The target is a FeoA-like domain protein, from a family of small proteins associated with bacterial ferrous iron uptake. Its site combines the N-terminus, a patch of strands, a glycine-rich loop and neighbouring helices.

Target sequence: MPLAFAKSGDVLTVIRIGGSPKVRSHLENLGITLGAPITVVQNTPSGIIVNIRDSRVAISMEMANKIFVQ

Starting nanobody: DVQLVESGGGLVQAGGSLRLSCAASGFIIRGSIMYWGRQAPGKGREWVSDIFPGDGKTYYASSVKGRFTISRDNAKNTLYLQMNNLKPEDTALYYCVKPDDSDDVDSDLVWGQGTQVTVSS

Computed backbone of the complex, before any changes:
Amino acid sequence: MPLAFAKSGDVLTVIRIGGSPKVRSHLENLGITLGAPITVVQNTPSGIIVNIRDSRVAISMEMANKIFVQ
Amino acid sequence: DVQLVESGGGLVQAGGSLRLSCAASGFIIRGSIMYWGRQAPGKGREWVSDIFPGDGKTYYASSVKGRFTISRDNAKNTLYLQMNNLKPEDTALYYCVKPDDSDDVDSDLVWGQGTQVTVSS
């Protein structure tokens, strides 16, 4: 499931990262890696706020469409 | 010129089956993440199922798991959604999606026009 479809309060695991190698490297620097747990704090029309390893990260909707979670 | 064309929708009674097709052109479907989404009238978009390149793993929304099966035919460059035991709540416009794999952060997803599925009680 694309992260863009996740709802507030969801606890999810990263199963795939789409996009180019550059996009994937950027997401990895934010802690978004295969197998990483993500808690969705807020989903808004402009983007998604998540918790990753006790850090809050704002993800644009365009980037959220490249992150696949279960 | 990436294009996705959905077909196979129609009117079906509850408990019935349909197979949706998504003909892809301009890229090789085998190497891409692909997913089905749907949108019921007056509602937001809902994720239905995805299929991944390589291992070919598939995932399903809880509302369709055990009833729907995503698959692909690499020789025909076509994605499928087999829908069994259809319910009135499955009524929606169904569309296939290719996530963009470019470096452009403003890049849009590639969407098909959709195929209408209507399930009567």
């Amino acid at each position: 499931m694309p992260l863009a479809f996740a709802k507030s309060g969801d606890v999810l695991t990263v199963i795939r990262i789409g996009g180019s190698p550059k996009v994937r490297s950027h997401l990895e620097n934010l802690g978004i890696t295969l197998g990483a747990p993500i808690t969705v704090v807020q989903n808004t029309p402009s983007g998604i706020i998540v918790n990753i390893r006790d850090s809050r990260v704002a993800i644009s909707m365009e980037m959220a469409n490249k992150i696949f979670v279960q | 010129d990436v294009q996705l064309v959905e077909s196979g929708g129609g009117l079906v009674q509850a408990g019935g089956s349909l197979r949706l097709s998504c003909a892809a052109s301009g890229f090789i479907i085998r190497g891409s993440i692909m997913y089905w989404g749907r949108q019921a009238p007056g509602k937001g978009r809902e994720w239905v199922s995805d299929i991944f390149p390589g291992d070919g793993k598939t995932y399903y929304a809880s509302s369709v798991k055990g009833r729907f099966t995503i698959s692909r035919d690499n020789a025909k460059n076509t994605l499928y959604l087999q829908m069994n035991n259809l319910k009135p709540e499955d009524t929606a416009l169904y569309y296939c999606v290719k996530p963009d794999d470019s470096d452009d952060v403003d890049s849009d997803l590639v969407w098909g026009q959709g195929t209408q599925v209507t399930v009567s009680s």

All structures and outcomes here are computed predictions, not measurements, and real binding may differ. Numbering is sequential along each chain, with no antibody scheme.

Initially, binder I33, Y35, F52 and P99 surround target F68, while framework W47 covers target M1, P2 and F5. CDR3 reaches the loop around target S20 and the helix bearing M63, N65 and K66. Each mutant makes substitutions in the incumbent, the best binder so far, and is compared with it.

## Mutant 1: Y35R

Y35R gives a poorer predicted binder. The CDR1 tyrosine lies against target P2, F5 and F68. Arginine keeps P2 and hydrogen-bonds to target N65, but leaves both phenylalanines, and binder I33 also loses F68. The new polar contacts apparently do not repay the lost aromatic packing.

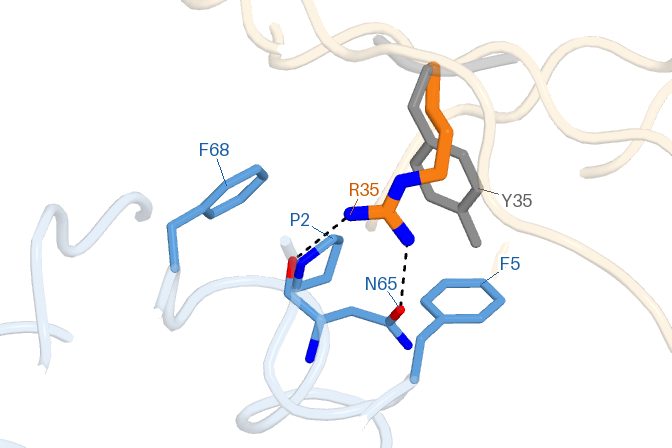
Y35R near target P2, F5, N65 and F68, with the old binder laid onto the new pose (old side chain gray, new orange, target residues blue). Only one of the repeated predictions is pictured each time, with dashes for its possible hydrogen bonds; the discussion ignores those that don't recur across predictions.

## Mutant 2: I33Y/P99T/D103V

I33Y/P99T/D103V is predicted to be very harmful. In the incumbent, I33 and P99 touch target F68, while D103 hydrogen-bonds to target S20 and rests against K22. Valine cannot make that side-chain bond, but the mutant has no reliable modelled placement, and no single substitution can be blamed.

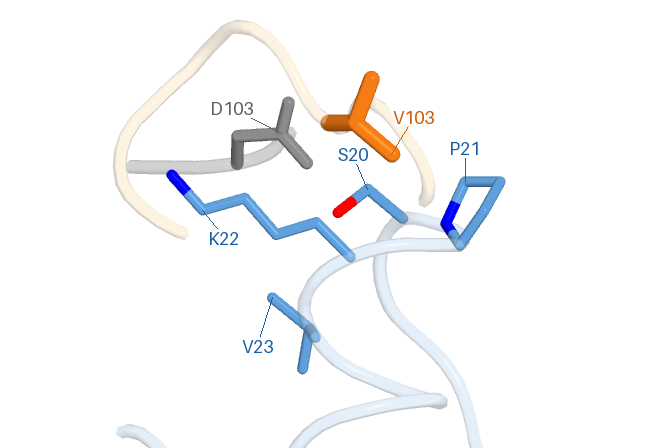
D103V laid onto the earlier pose, beside target S20, P21, K22 and V23.

## Mutant 3: Y59I

Y59I is predicted to be harmless, with no gain. The CDR2 tyrosine lies on target I15 and Q70, which isoleucine only grazes, suggesting that close packing here is dispensable. Tyrosine stays.

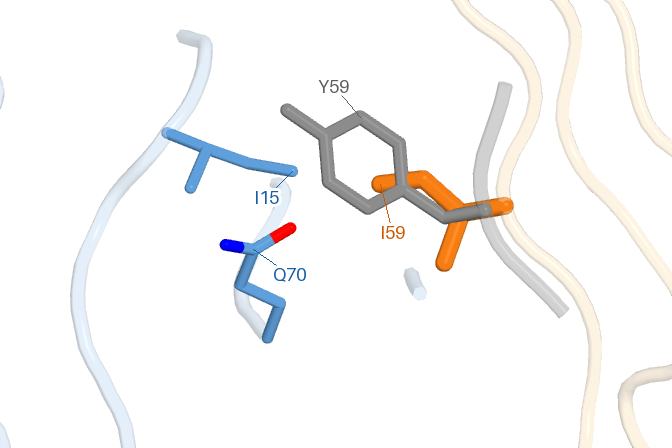
Y59I beside target I15 and Q70.

## Mutant 4: S102A

Predicted binding is about the same with S102A. The CDR3 serine skims target S20 and V23, whereas alanine bonds to S20 through its backbone. Binder Y35 also gains a hydrogen bond to target N65, yet the added contacts do not displace the incumbent.

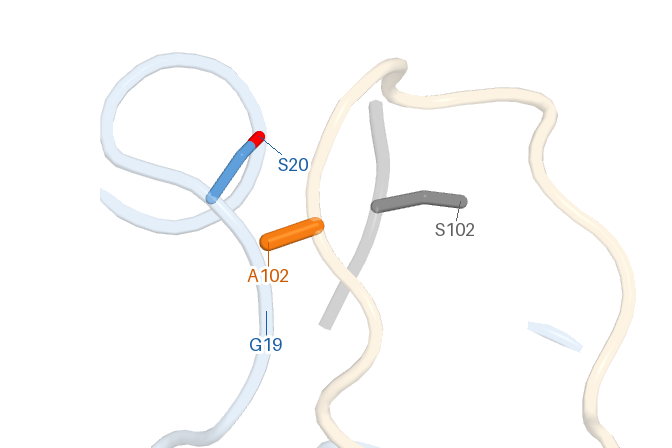
S102A beside target G19 and S20.

## Mutant 5: Y35E/F52L/S107T

Y35E/F52L/S107T is a much poorer predicted binder, with no dependable pose. It removes two rings that meet target F68, one of which, F52, also covers target I15 and R16. Binder S107 only brushes target K66 beforehand. Placing a charge in a nonpolar patch while removing rings is a plausible cause.

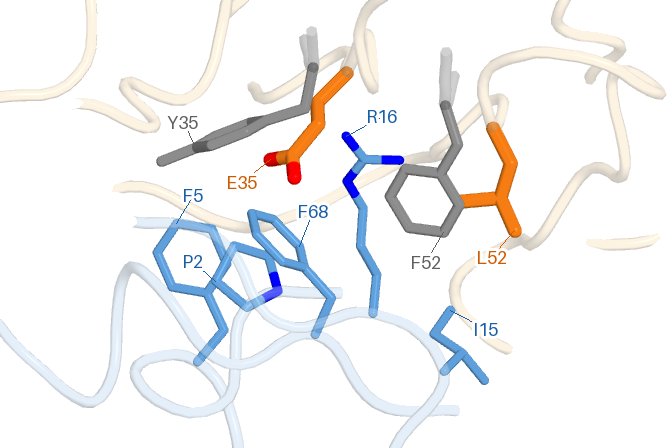
Y35E and F52L with target P2, F5, I15, R16 and F68.

## Mutant 6: D50G/D55P/Y59F

D50G/D55P/Y59F is predicted to do great harm. In the incumbent's CDR2, D50 hydrogen-bonds to the backbone of target M1, D55 sits just within reach of target R16, and Y59 meets target I15 and Q70. Glycine removes the bonding side chain and proline may distort the loop, but the new complex is too uncertain to read.

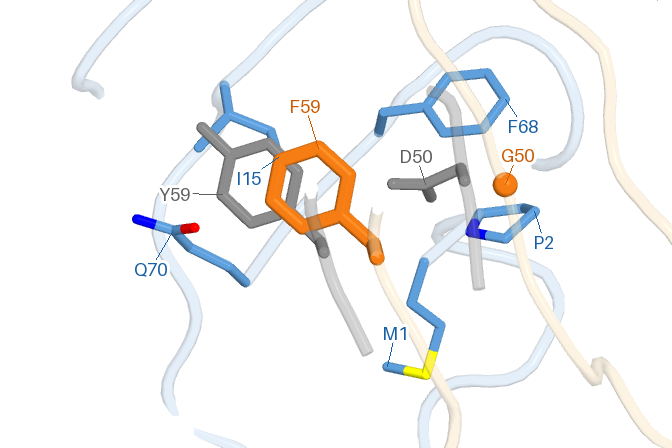
Y59F and D50G with target M1, P2, I15, F68 and Q70.

## Mutant 7: Y59M

Y59M is neutral in the prediction and is not kept. Flexible, nonpolar methionine preserves the contacts with target I15 and Q70, so these need no ring. New CDR3 hydrogen bonds to target S20 and K66 bring no net benefit.

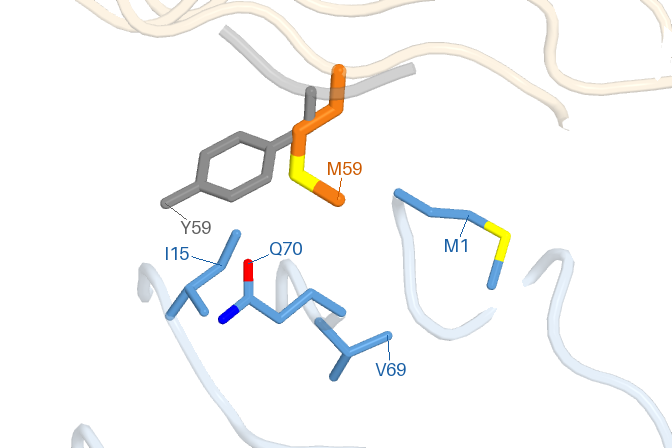
Y59M among target M1, I15, V69 and Q70.

## Mutant 8: Y59N

Y59N makes a far poorer predicted binder that cannot be placed with confidence. A short polar amide may suit the surface by target I15 badly. Since isoleucine is tolerated with little contact, lost packing alone does not explain the drop.

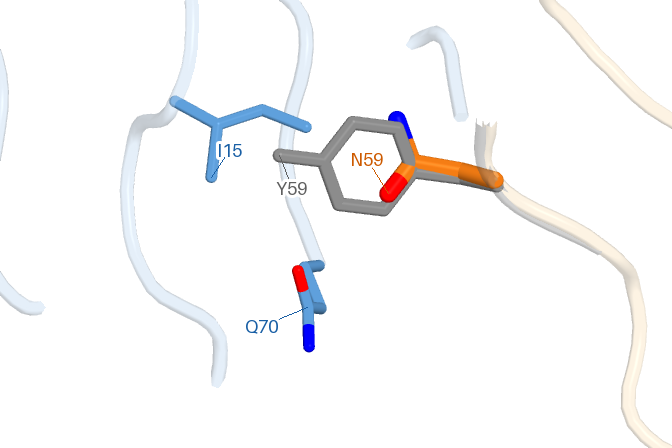
Y59N laid onto the earlier pose, beside target I15 and Q70.

## Mutant 9: V105I/D106N/D108P

V105I/D106N/D108P is a better predicted binder and becomes the incumbent. Where valine touches only target M63, isoleucine also reaches V23 and H26, and its backbone bonds to target K66. Neither aspartate has a steady partner beforehand; now N106 hydrogen-bonds to target S60 and P108 grazes target E62. Fuller packing between the helices and less negative charge near E62 may both help, though their shares cannot be separated.

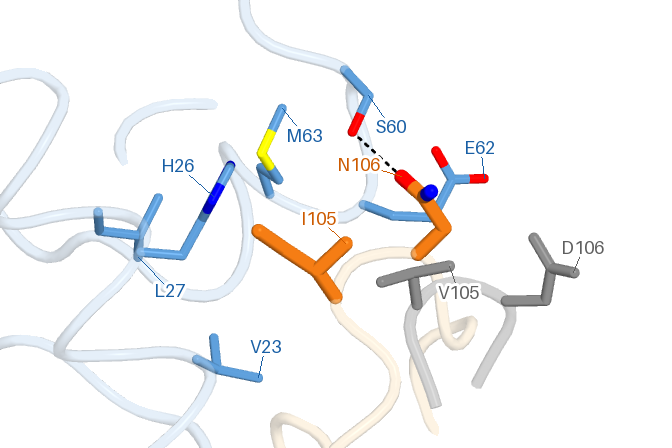
V105I and D106N with target V23, H26, L27, S60, E62 and M63.

## Mutant 10: D100S

D100S is predicted to be helpful and is carried forward. Both residues make only glancing contact with target G19 and K66, and binder D101 loses its contacts with target G19 and S20. The contacts do not explain this gain.

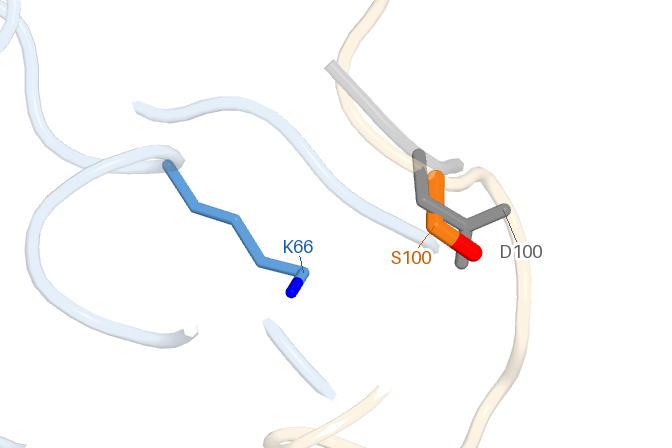
D100S beside target K66.

## Mutant 11: I33V/D103N/P108L

With I33V/D103N/P108L, the nanobody is a much poorer predicted binder. V33 keeps target F68 and adds R16, but N103 gives up target S20 and K22 for faint contact with G19 and R24. L108 loses proline's light touch on target E62. Binder I105 also leaves target V23 and H26, and binder D55 loses a salt bridge to R16, suggesting a disturbance across the interface.

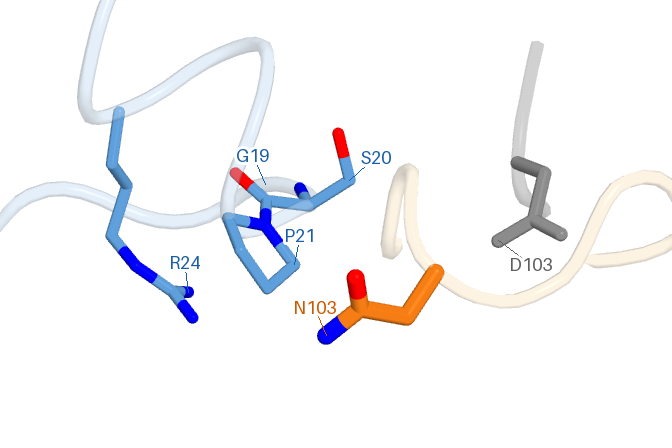
D103N near target G19, S20, P21 and R24, with the old binder laid onto the new pose.

## Mutant 12: Y35F/D104S/N106S

Y35F/D104S/N106S is predicted to be strongly harmful. F35 retains the packing on target P2, F5 and F68, and S104 gains a backbone bond to target K66. However, S106 loses the bond to target S60, and binder I105 loses target V23, L27 and its own bond to K66. A poorly seated CDR3 could be responsible, although the missing tyrosine hydroxyl may also matter.

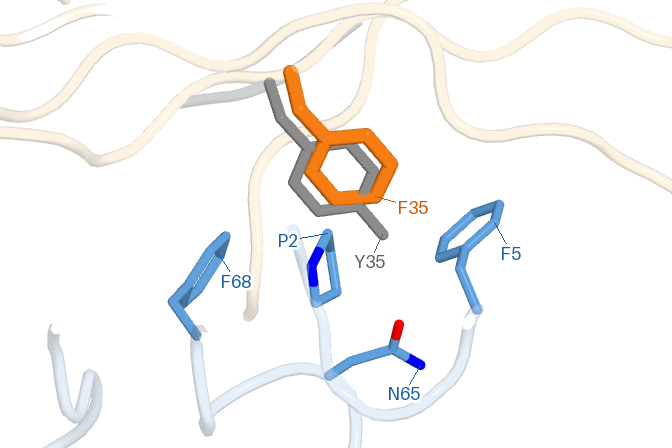
Y35F with target P2, F5, N65 and F68.

## Mutant 13: P99V

P99V yields a better predicted binder, the new incumbent. Valine keeps proline's contact with target F68 and adds K66. Binder S100 and D101 gain backbone-to-backbone hydrogen bonds with target G19 and S20, respectively. Releasing the proline ring may let CDR3 align with this loop while keeping a nonpolar group on F68.

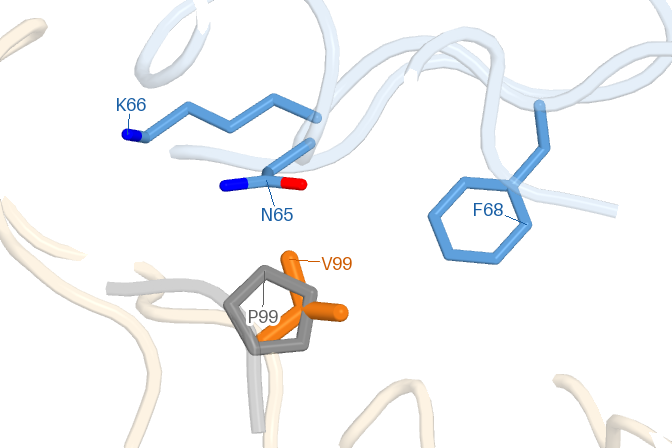
P99V with target N65, K66 and F68.

## Mutant 14: P53D/D103P/I105F

P53D/D103P/I105F is predicted to be harmful. D53 turns a marginal contact with target R16 into a salt bridge, but P103 loses the hydrogen bond to target S20. The bulkier F105 loses target L27 and the bond to K66, and binder residues 100 to 102 lose their backbone pairing with target G19 and S20. The CDR3 losses seem to outweigh the new charge pair.

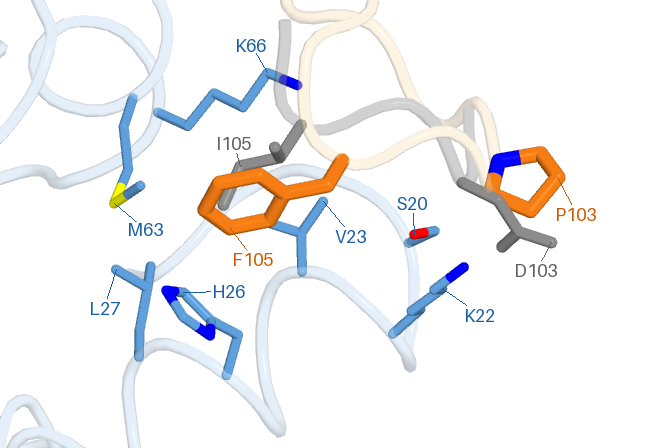
I105F and D103P with target S20, K22, V23, H26, L27, M63 and K66.

## Mutant 15: L109P

L109P is a better predicted binder and takes over as incumbent. Like leucine, proline rests on target N65. Binder Y35 gains a hydrogen bond to N65, while binder D101 loses its backbone bond to target S20. Proline may steady the end of CDR3, though the contacts alone give no clear reason.

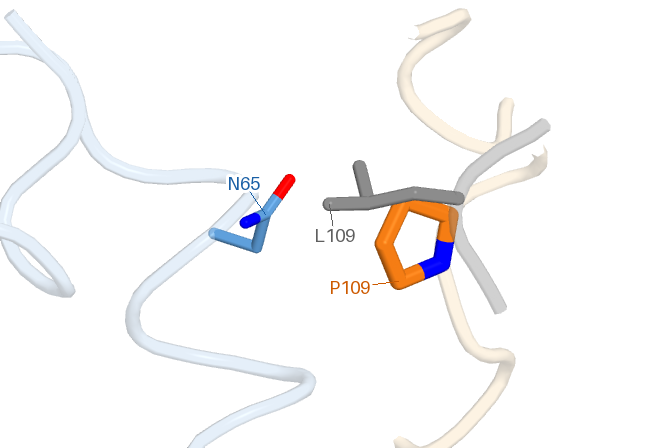
L109P beside target N65.

## Mutant 16: Y59G

Y59G is predicted to be harmless but is not adopted. Tyrosine here touches target I15, and glycine makes no lasting contact. This side chain thus appears to contribute little, so asparagine's earlier penalty may reflect something it introduces, or the different incumbent.

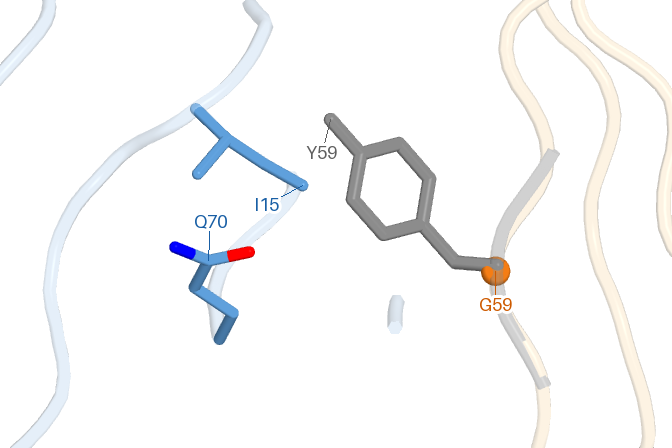
Y59G beside target I15 and Q70.

## Mutant 17: P109A

P109A leaves predicted binding essentially unchanged, and proline stays. Alanine scarcely reaches target N65 yet does as well. The benefit of L109P may therefore come more from removing leucine's bulk than from proline's rigidity.

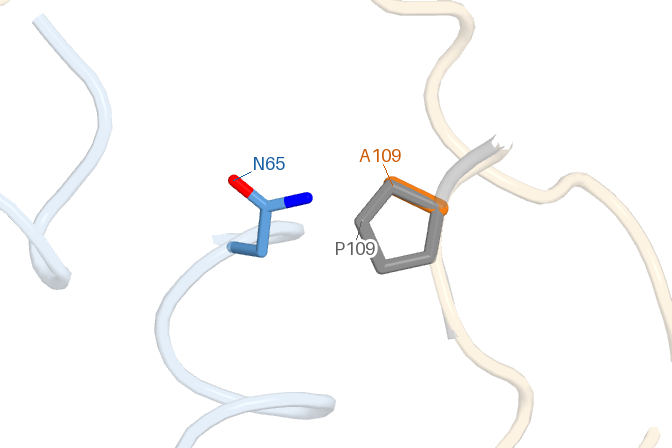
P109A beside target N65.

## What this target wants

The best design is mutant 15, carrying P99V/D100S/V105I/D106N/D108P/L109P, all in CDR3. It is a far better predicted binder than the start, with a confidently modelled interface.

Final sequence: DVQLVESGGGLVQAGGSLRLSCAASGFIIRGSIMYWGRQAPGKGREWVSDIFPGDGKTYYASSVKGRFTISRDNAKNTLYLQMNNLKPEDTALYYCVKVSDSDDINSPPVWGQGTQVTVSS

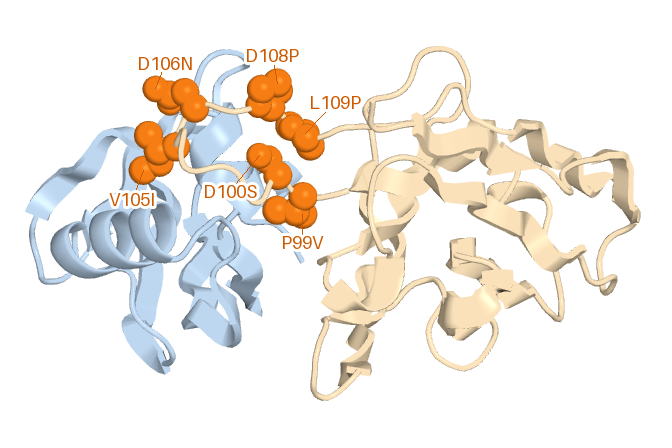
The final complex, with the target pale blue, the binder pale orange and side chains that differ from the start as orange spheres.

The predictions favor a nonpolar cover over target F68 and the N-terminus, supplied by binder aromatics Y35, W47 and F52 and aliphatics I33 and V99. At its edge, binder D50 bonds to the backbone of target M1, and binder D55 pairs with target R16.

In CDR3, they favor a branched nonpolar residue, I105, against target V23, H26, L27 and M63. Around it, polar D103, N106 and S107 hydrogen-bond to target S20, S60 and K66, respectively, although these four binder positions are tested only in combinations. Single substitutions support valine over proline at binder position 99, serine over aspartate at 100, and compact proline or alanine at 109.

Binder position 59 tolerates isoleucine, methionine or glycine, but asparagine is best avoided. The predictions also disfavor a charged residue at binder position 35, and combinations that loosen CDR3 from the target's loop and helices, even when they add a hydrogen bond or salt bridge elsewhere.